User: The target is cytochrome c-550 PedF from Arcobacteraceae: MKNLKKIALVVLATSTLAFGHGDVTPQAVETKGLEKVAADVIVNPFRDNEIAIEIGKSAYNTNCARCHGLGAVSGGVAPDLRALDPKDDDIDEYFVTKVMEGAVRNGNVYMPPFGEVLSSEAIWAIRSWVETLPTDDL
The starting nanobody is: QVQLVESGGGLVRPGGSLRLSCAASGSTDSIFLMGWYRQAPGKQRELVARILIRGTTKYADSVKGRFTISRDNAKNAVYLQMNSLKPEDTAVYYCNARAIGIREEEYWGQGTQVTVSS

Backbone model:
Amino acid sequence: MKNLKKIALVVLATSTLAFGHGDVTPQAVETKGLEKVAADVIVNPFRDNEIAIEIGKSAYNTNCARCHGLGAVSGGVAPDLRALDPKDDDIDEYFVTKVMEGAVRNGNVYMPPFGEVLSSEAIWAIRSWVETLPTDDL
Amino acid sequence: QVQLVESGGGLVRPGGSLRLSCAASGSTDSIFLMGWYRQAPGKQRELVARILIRGTTKYADSVKGRFTISRDNAKNAVYLQMNSLKPEDTAVYYCNARAIGIREEEYWGQGTQVTVSS
Repeated sequence: MKNLKKIALVVLATSTLAFGHGDVTPQAVETKGLEKVAADVIVNPFRDNEIAIEIGKSAYNTNCARCHGLGAVSGGVAPDLRALDPKDDDIDEYFVTKVMEGAVRNGNVYMPPFGEVLSSEAIWAIRSWVETLPTDDL
Repeated sequence: QVQLVESGGGLVRPGGSLRLSCAASGSTDSIFLMGWYRQAPGKQRELVARILIRGTTKYADSVKGRFTISRDNAKNAVYLQMNSLKPEDTAVYYCNARAIGIREEEYWGQGTQVTVSS
């Protein structure tokens, strides 16, 4: 009985250690109510769209918040997404490209690619929600 | 902490060509965009061309078909090939880089003079 408990505890500890570094598995997002967005769209088509903002909040919390922070307030692990200027089309293109491809430097994965799991609608919904967040502390 | 150094400016006859170079040094890993702006006397600084890290380009209408922006990621360098130069291309040309750290940061070179004259 004591040995079985110790074996089970060691298995749990080893399982948690195997996933102990920024490991985020992309999670699909339902986008009912949003118009289809072509994969080559590089400017946010849902800016100020209330449905997109609602979907984006949920999608962000599921896919992004572990690394980018609750309410998109960066803890220093990843960039503060509220700093991405919504008035700059080059920033929109950077955003969608970075989310689809992720971030890999010197063979290390700092952000997984989301492009095979998140639709364009979901990615732009996330951006649309982040654009509504307070930036006074930036 | 990015430093940009331009080279390749000079005096050239109308119809001639120049190639501008810009080398980035310092904390270059966060650069997502490099480009060229120009400022002629009495005018506002304007975008000439820019290139994103994935190679997507944008050009001012006045230079499309004549100018080509390219980059060499191994050298952290961007180039502007300027063909079929006209007197109205006379300006100081500035290298620009944009980076995302915790916040967006923008860097400028000191500029290189291009003069197109008979």
How does it sit?

Expert: It meets an acidic surface with hydrophobic patches. Numbering sequentially along each chain, binder Phe32 rests against target Ile91 and Tyr94. Binder Arg50, Arg54 and Arg98 form salt bridges with target Asp90, Glu101 and Asp88, respectively. In CDR3, Ile100, Ile102 and Arg103 reach target Tyr94, Gly76 and Leu138. All structures here are modelled, and binding effects are computed from them rather than measured.

User: What happens with binder Phe32 to Val and Arg54 to Lys?

Expert: Computed binding goes down sharply, and no reliable pose emerges. Valine may cover target Ile91 and Tyr94 poorly, and lysine may alter the Glu101 bridge, but their effects cannot be separated.

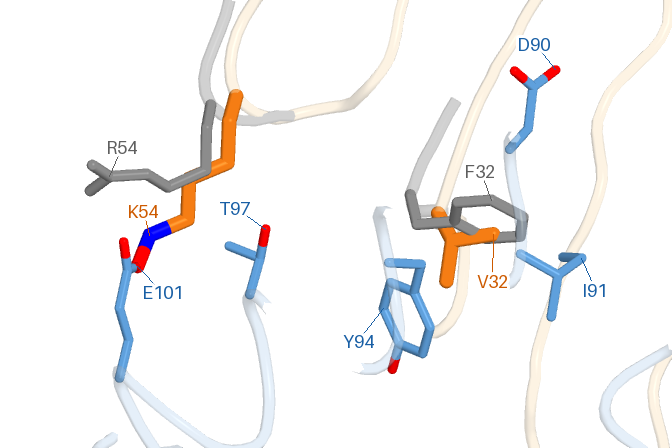
Phe32 to Val and Arg54 to Lys, with old side chains gray, new ones orange, and target residues including Tyr94 and Glu101 blue. These views use one predicted model apiece and draw its polar contacts as dashes; the description keeps to bonds found in a majority of the models.

User: And Arg54 to Met with Arg103 to Phe?

Expert: This candidate comes out far ahead in the prediction and becomes the current lead. Met54 gives up the salt bridge and lies against target Glu93 and Thr97. Phe103 keeps target Leu138 and adds Asp80 and Ala83. The ring plausibly suits this partly nonpolar patch, though either substitution could drive the gain.

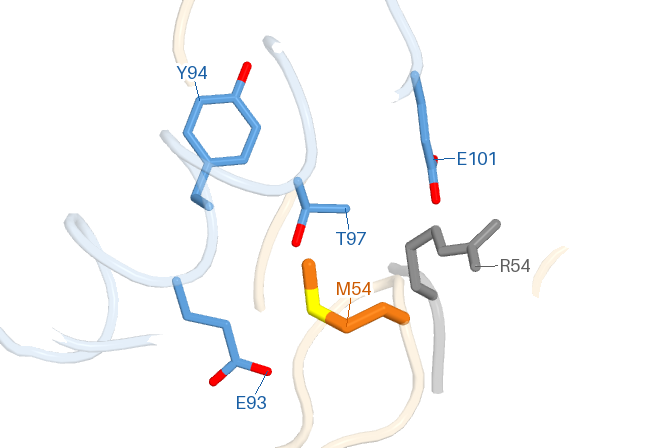
Arg54 to Met beside target Glu93, Thr97 and Glu101.

User: What about Phe32 to Val with Arg98 to Asn?

Expert: The calculation strongly disfavors it and finds no dependable placement. Valine offers target Ile91 and Tyr94 less surface, while neutral asparagine cannot keep the salt bridge to Asp88. Both may matter.

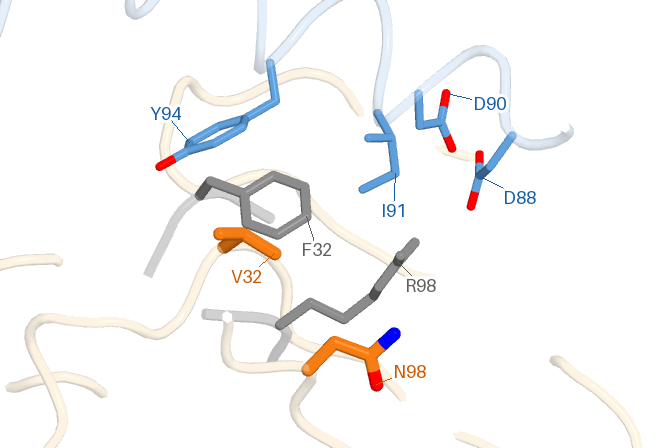
Phe32 to Val and Arg98 to Asn near target Asp88, Ile91 and Tyr94.

User: Phe32 to Asn and Ile100 to Trp?

Expert: These are predicted to be very harmful, with the pose uncertain. Asparagine puts a polar group at a hydrophobic contact, and tryptophan may crowd the space Ile100 occupies among target Pro79, Leu84 and Tyr94.

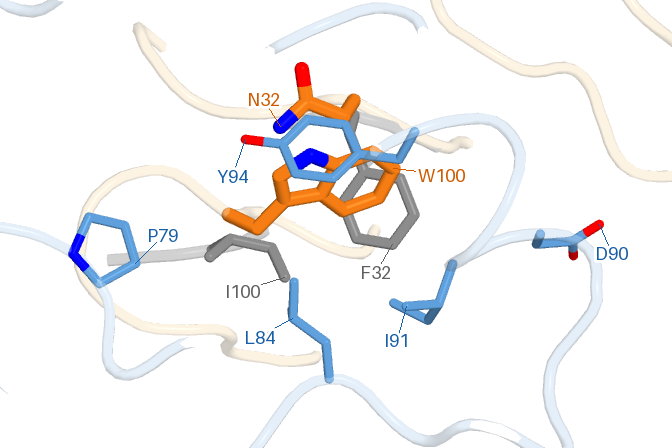
Phe32 to Asn and Ile100 to Trp, overlaid on the earlier pose, near target Pro79, Ile91 and Tyr94.

User: Suppose Ile100 to Trp comes with Ile102 to Leu.

Expert: Computed binding again drops steeply, with no trustworthy pose. In the current lead, Ile102 lies along target Gly76, Val77 and Ala78 and makes a backbone hydrogen bond with Asp80. Replacing both isoleucines may spoil the loop's fit.

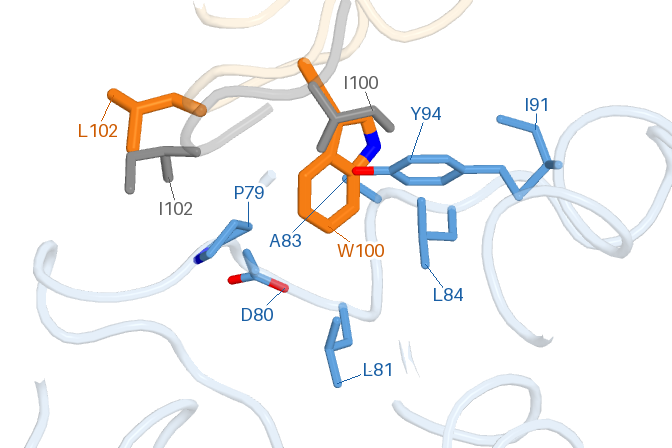
Ile100 to Trp and Ile102 to Leu near target Pro79, Asp80 and Tyr94.

User: How do Phe32 to Trp and Leu52 to Gln fare?

Expert: They come out far behind in the prediction. The placement is unresolved, so explanations are tentative: the larger ring may not fit target Ile91 and Tyr94, or glutamine may lose leucine's fit against Asp90 and Glu93.

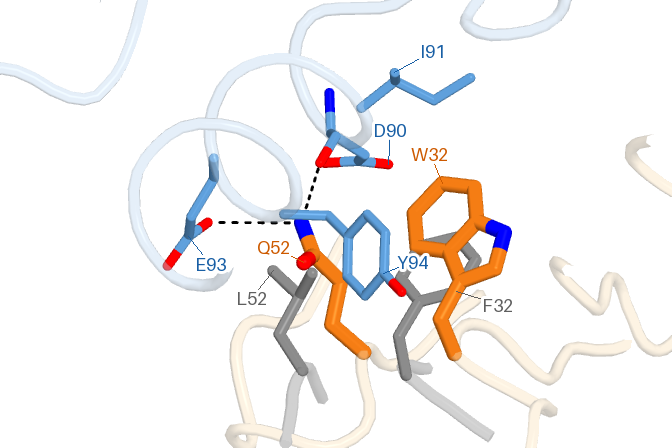
Phe32 to Trp and Leu52 to Gln near target Ile91, Glu93 and Tyr94.

User: Leu52 to Ile with Arg98 to Lys?

Expert: The pair is heavily disfavored by the calculation. Ile52 still meets target Asp90 and Glu93, but Lys98 only grazes Asp88, where arginine formed a salt bridge. That loss may contribute, as may the altered branching at binder position 52.

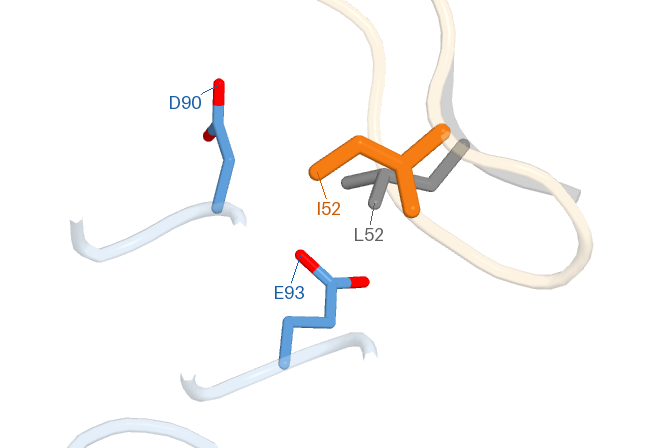
Leu52 to Ile beside target Asp90 and Glu93.

User: What about Ile100 to Val and Ile102 to Leu?

Expert: Computed binding goes far down. Val100 keeps target Leu84 but loses Pro79 and Tyr94. Leu102 makes only glancing contacts, without the backbone bond to target Asp80, which binder Phe103 also leaves. A new bridge from binder Arg50 to target Glu93 apparently cannot offset the loosened loop.

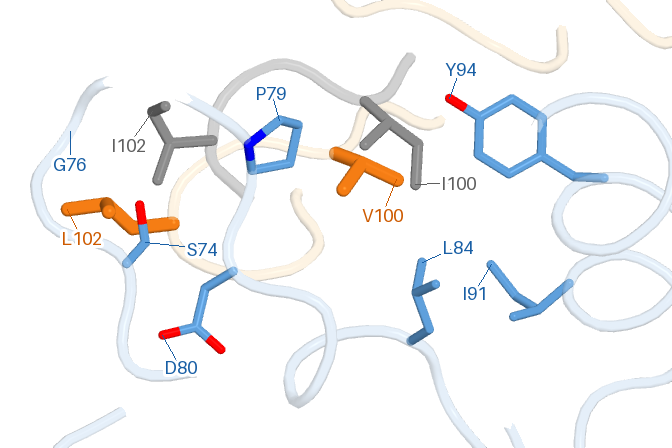
Ile100 to Val and Ile102 to Leu near target Pro79, Asp80, Leu84 and Tyr94.

User: Met54 to Arg with Glu104 to Ser?

Expert: This is predicted to be very harmful, and no convincing pose forms. Met54 lay against target Glu93 and Thr97, while Glu104 merely brushed target Ile91. The starting design accommodates Arg54, so the contacts leave this unexplained.

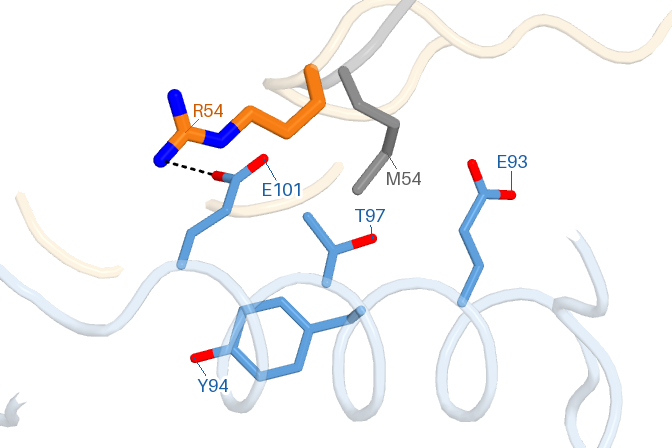
Met54 to Arg near target Glu93, Thr97 and Glu101.

User: And Ile53 to Lys with Gly101 to Arg?

Expert: Computed binding goes up, and both substitutions join the current lead. Binder position 53 has no persistent contact before or after. Arg101 skims target Ala78 and Pro79, where glycine skimmed Pro79, and binder Met54 gains target Glu101. Added positive charge may suit the acidic target, though neither new residue forms a salt bridge.

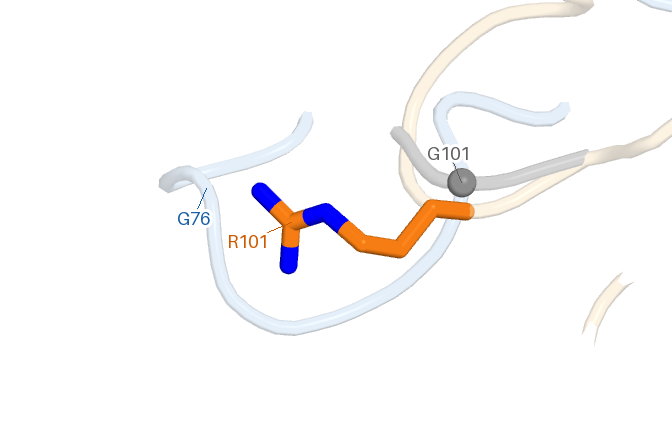
Gly101 to Arg near target Gly76.

User: Phe32 to Leu and Arg50 to Tyr?

Expert: That candidate falls far behind in the prediction, without a reliable pose. It removes both the ring against target Ile91 and Tyr94 and the charge paired with Asp90; either could be costly.

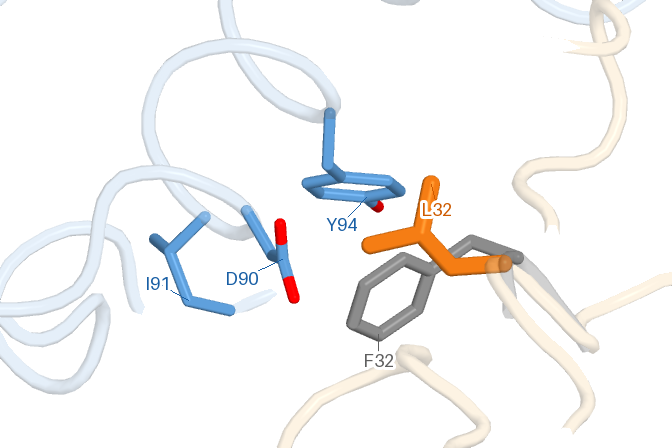
Phe32 to Leu, overlaid on the earlier pose, near target Asp90, Ile91 and Tyr94.

User: What do Phe103 to Arg and Glu104 to Arg do?

Expert: They lower computed binding greatly. Arg103 loses the ring's contacts with target Asp80 and Leu138 and hardly reaches Ala83. Binder position 104 shifts from brushing target Ile91 to meeting Asp85, and other contacts rearrange. Positive charge apparently does not help everywhere.

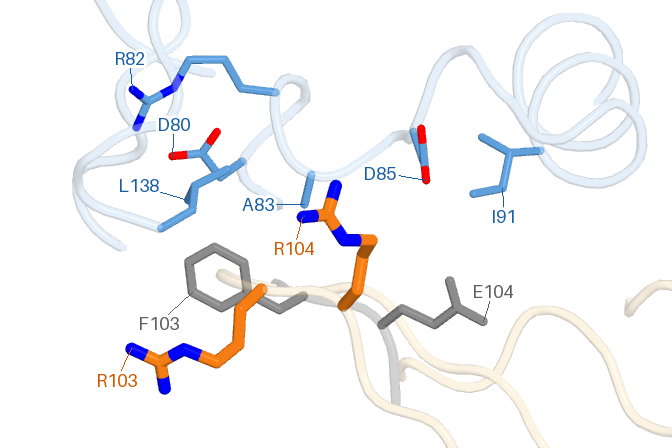
Phe103 to Arg and Glu104 to Arg near target Asp80, Ala83, Asp85 and Leu138.

User: Met54 to Gly with Glu104 to Pro?

Expert: The calculation favors this pair, making it the current lead. Gly54 gives up target Thr97 and Glu101, while Pro104 takes over target Ala83 from binder Phe103. Proline may steady the loop, and it removes a negative charge near an acidic surface, but neither substitution is tested alone.

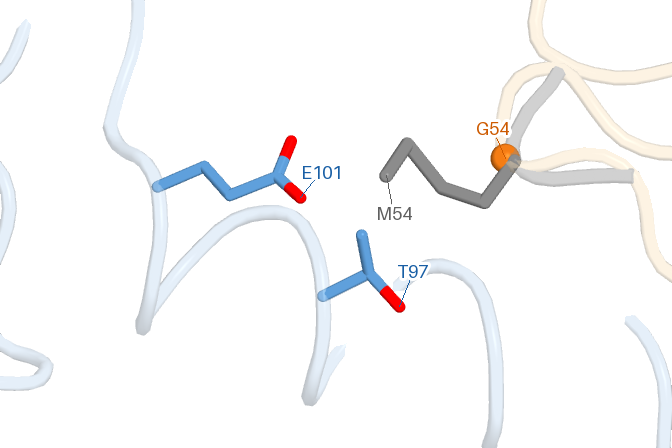
Met54 to Gly near target Thr97 and Glu101.

User: Arg98 to Lys and Arg101 to Lys?

Expert: Computed binding goes down. Lys98 retains the bridge to target Asp88 here, Lys101 still skims target Ala78 and Pro79, and binder Ile100 gains target Leu84. These contacts do not explain the decline.

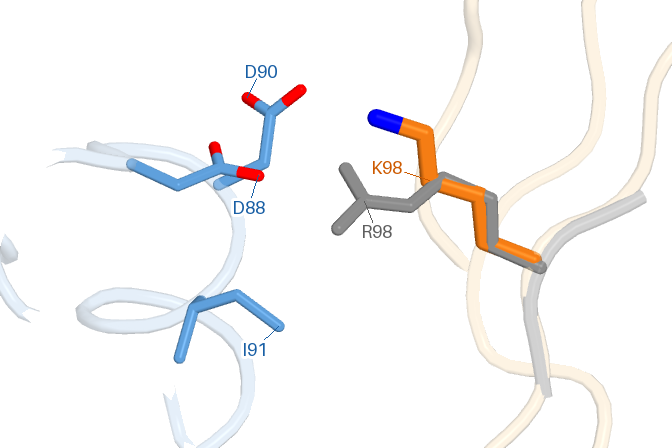
Arg98 to Lys near target Asp88, Asp90 and Ile91.

User: How about Leu33 to Ile and Pro104 to Ala?

Expert: They are strongly disfavored by the calculation. Ile33 keeps target Asp90, but Ala104 scarcely reaches target Ala83, and binder Asp29 loses target Arg105, despite gains elsewhere. Losing proline's rigidity or leucine's shape could be responsible.

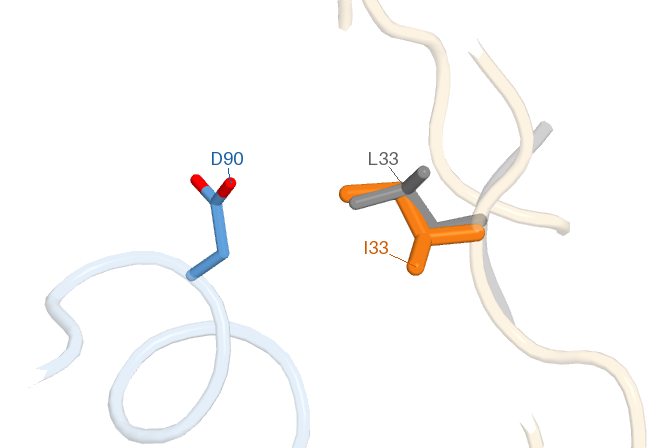
Leu33 to Ile beside target Asp90.

User: Which design is best overall?

Expert: The current lead, far ahead of the start in the prediction and with a confidently modelled interface. It carries Ile53 to Lys, Arg54 to Gly, Gly101 to Arg, Arg103 to Phe and Glu104 to Pro.

Its sequence is: QVQLVESGGGLVRPGGSLRLSCAASGSTDSIFLMGWYRQAPGKQRELVARILKGGTTKYADSVKGRFTISRDNAKNAVYLQMNSLKPEDTAVYYCNARAIRIFPEEYWGQGTQVTVSS

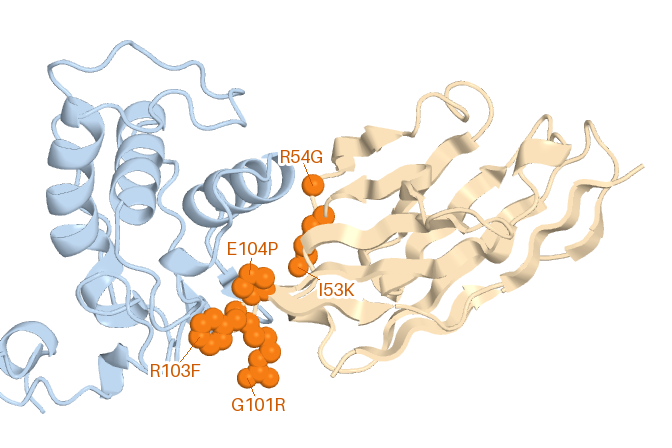
The final complex, with the target pale blue, the binder pale orange and side chains that differ from the start as orange spheres.

User: What does this target want from a binder?

Expert: The predictions favor closely fitted hydrophobic side chains: binder Phe32 against target Ile91 and Tyr94, Ile100 against target Pro79 and Tyr94, and Ile102 along target Gly76 to Ala78, with its backbone bonded to Asp80. They also favor a ring at binder position 103 beside target Asp80 and Leu138, and proline at 104 against target Ala83.

Around these, favored designs keep binder Arg50 and Arg98 paired with target Asp90 and Asp88, Thr56 hydrogen-bonded to target Glu93, and Leu33 and Leu52 against target Asp90 and Glu93. Binder position 54 needs no salt bridge, and positive charge at 53 and 101 may help.

The predictions argue against replacing Phe32, reshaping the CDR3 isoleucines, exchanging Arg98 even for lysine, or putting arginines at 103 and 104. Because the substitutions come in pairs, each single-position preference remains an inference.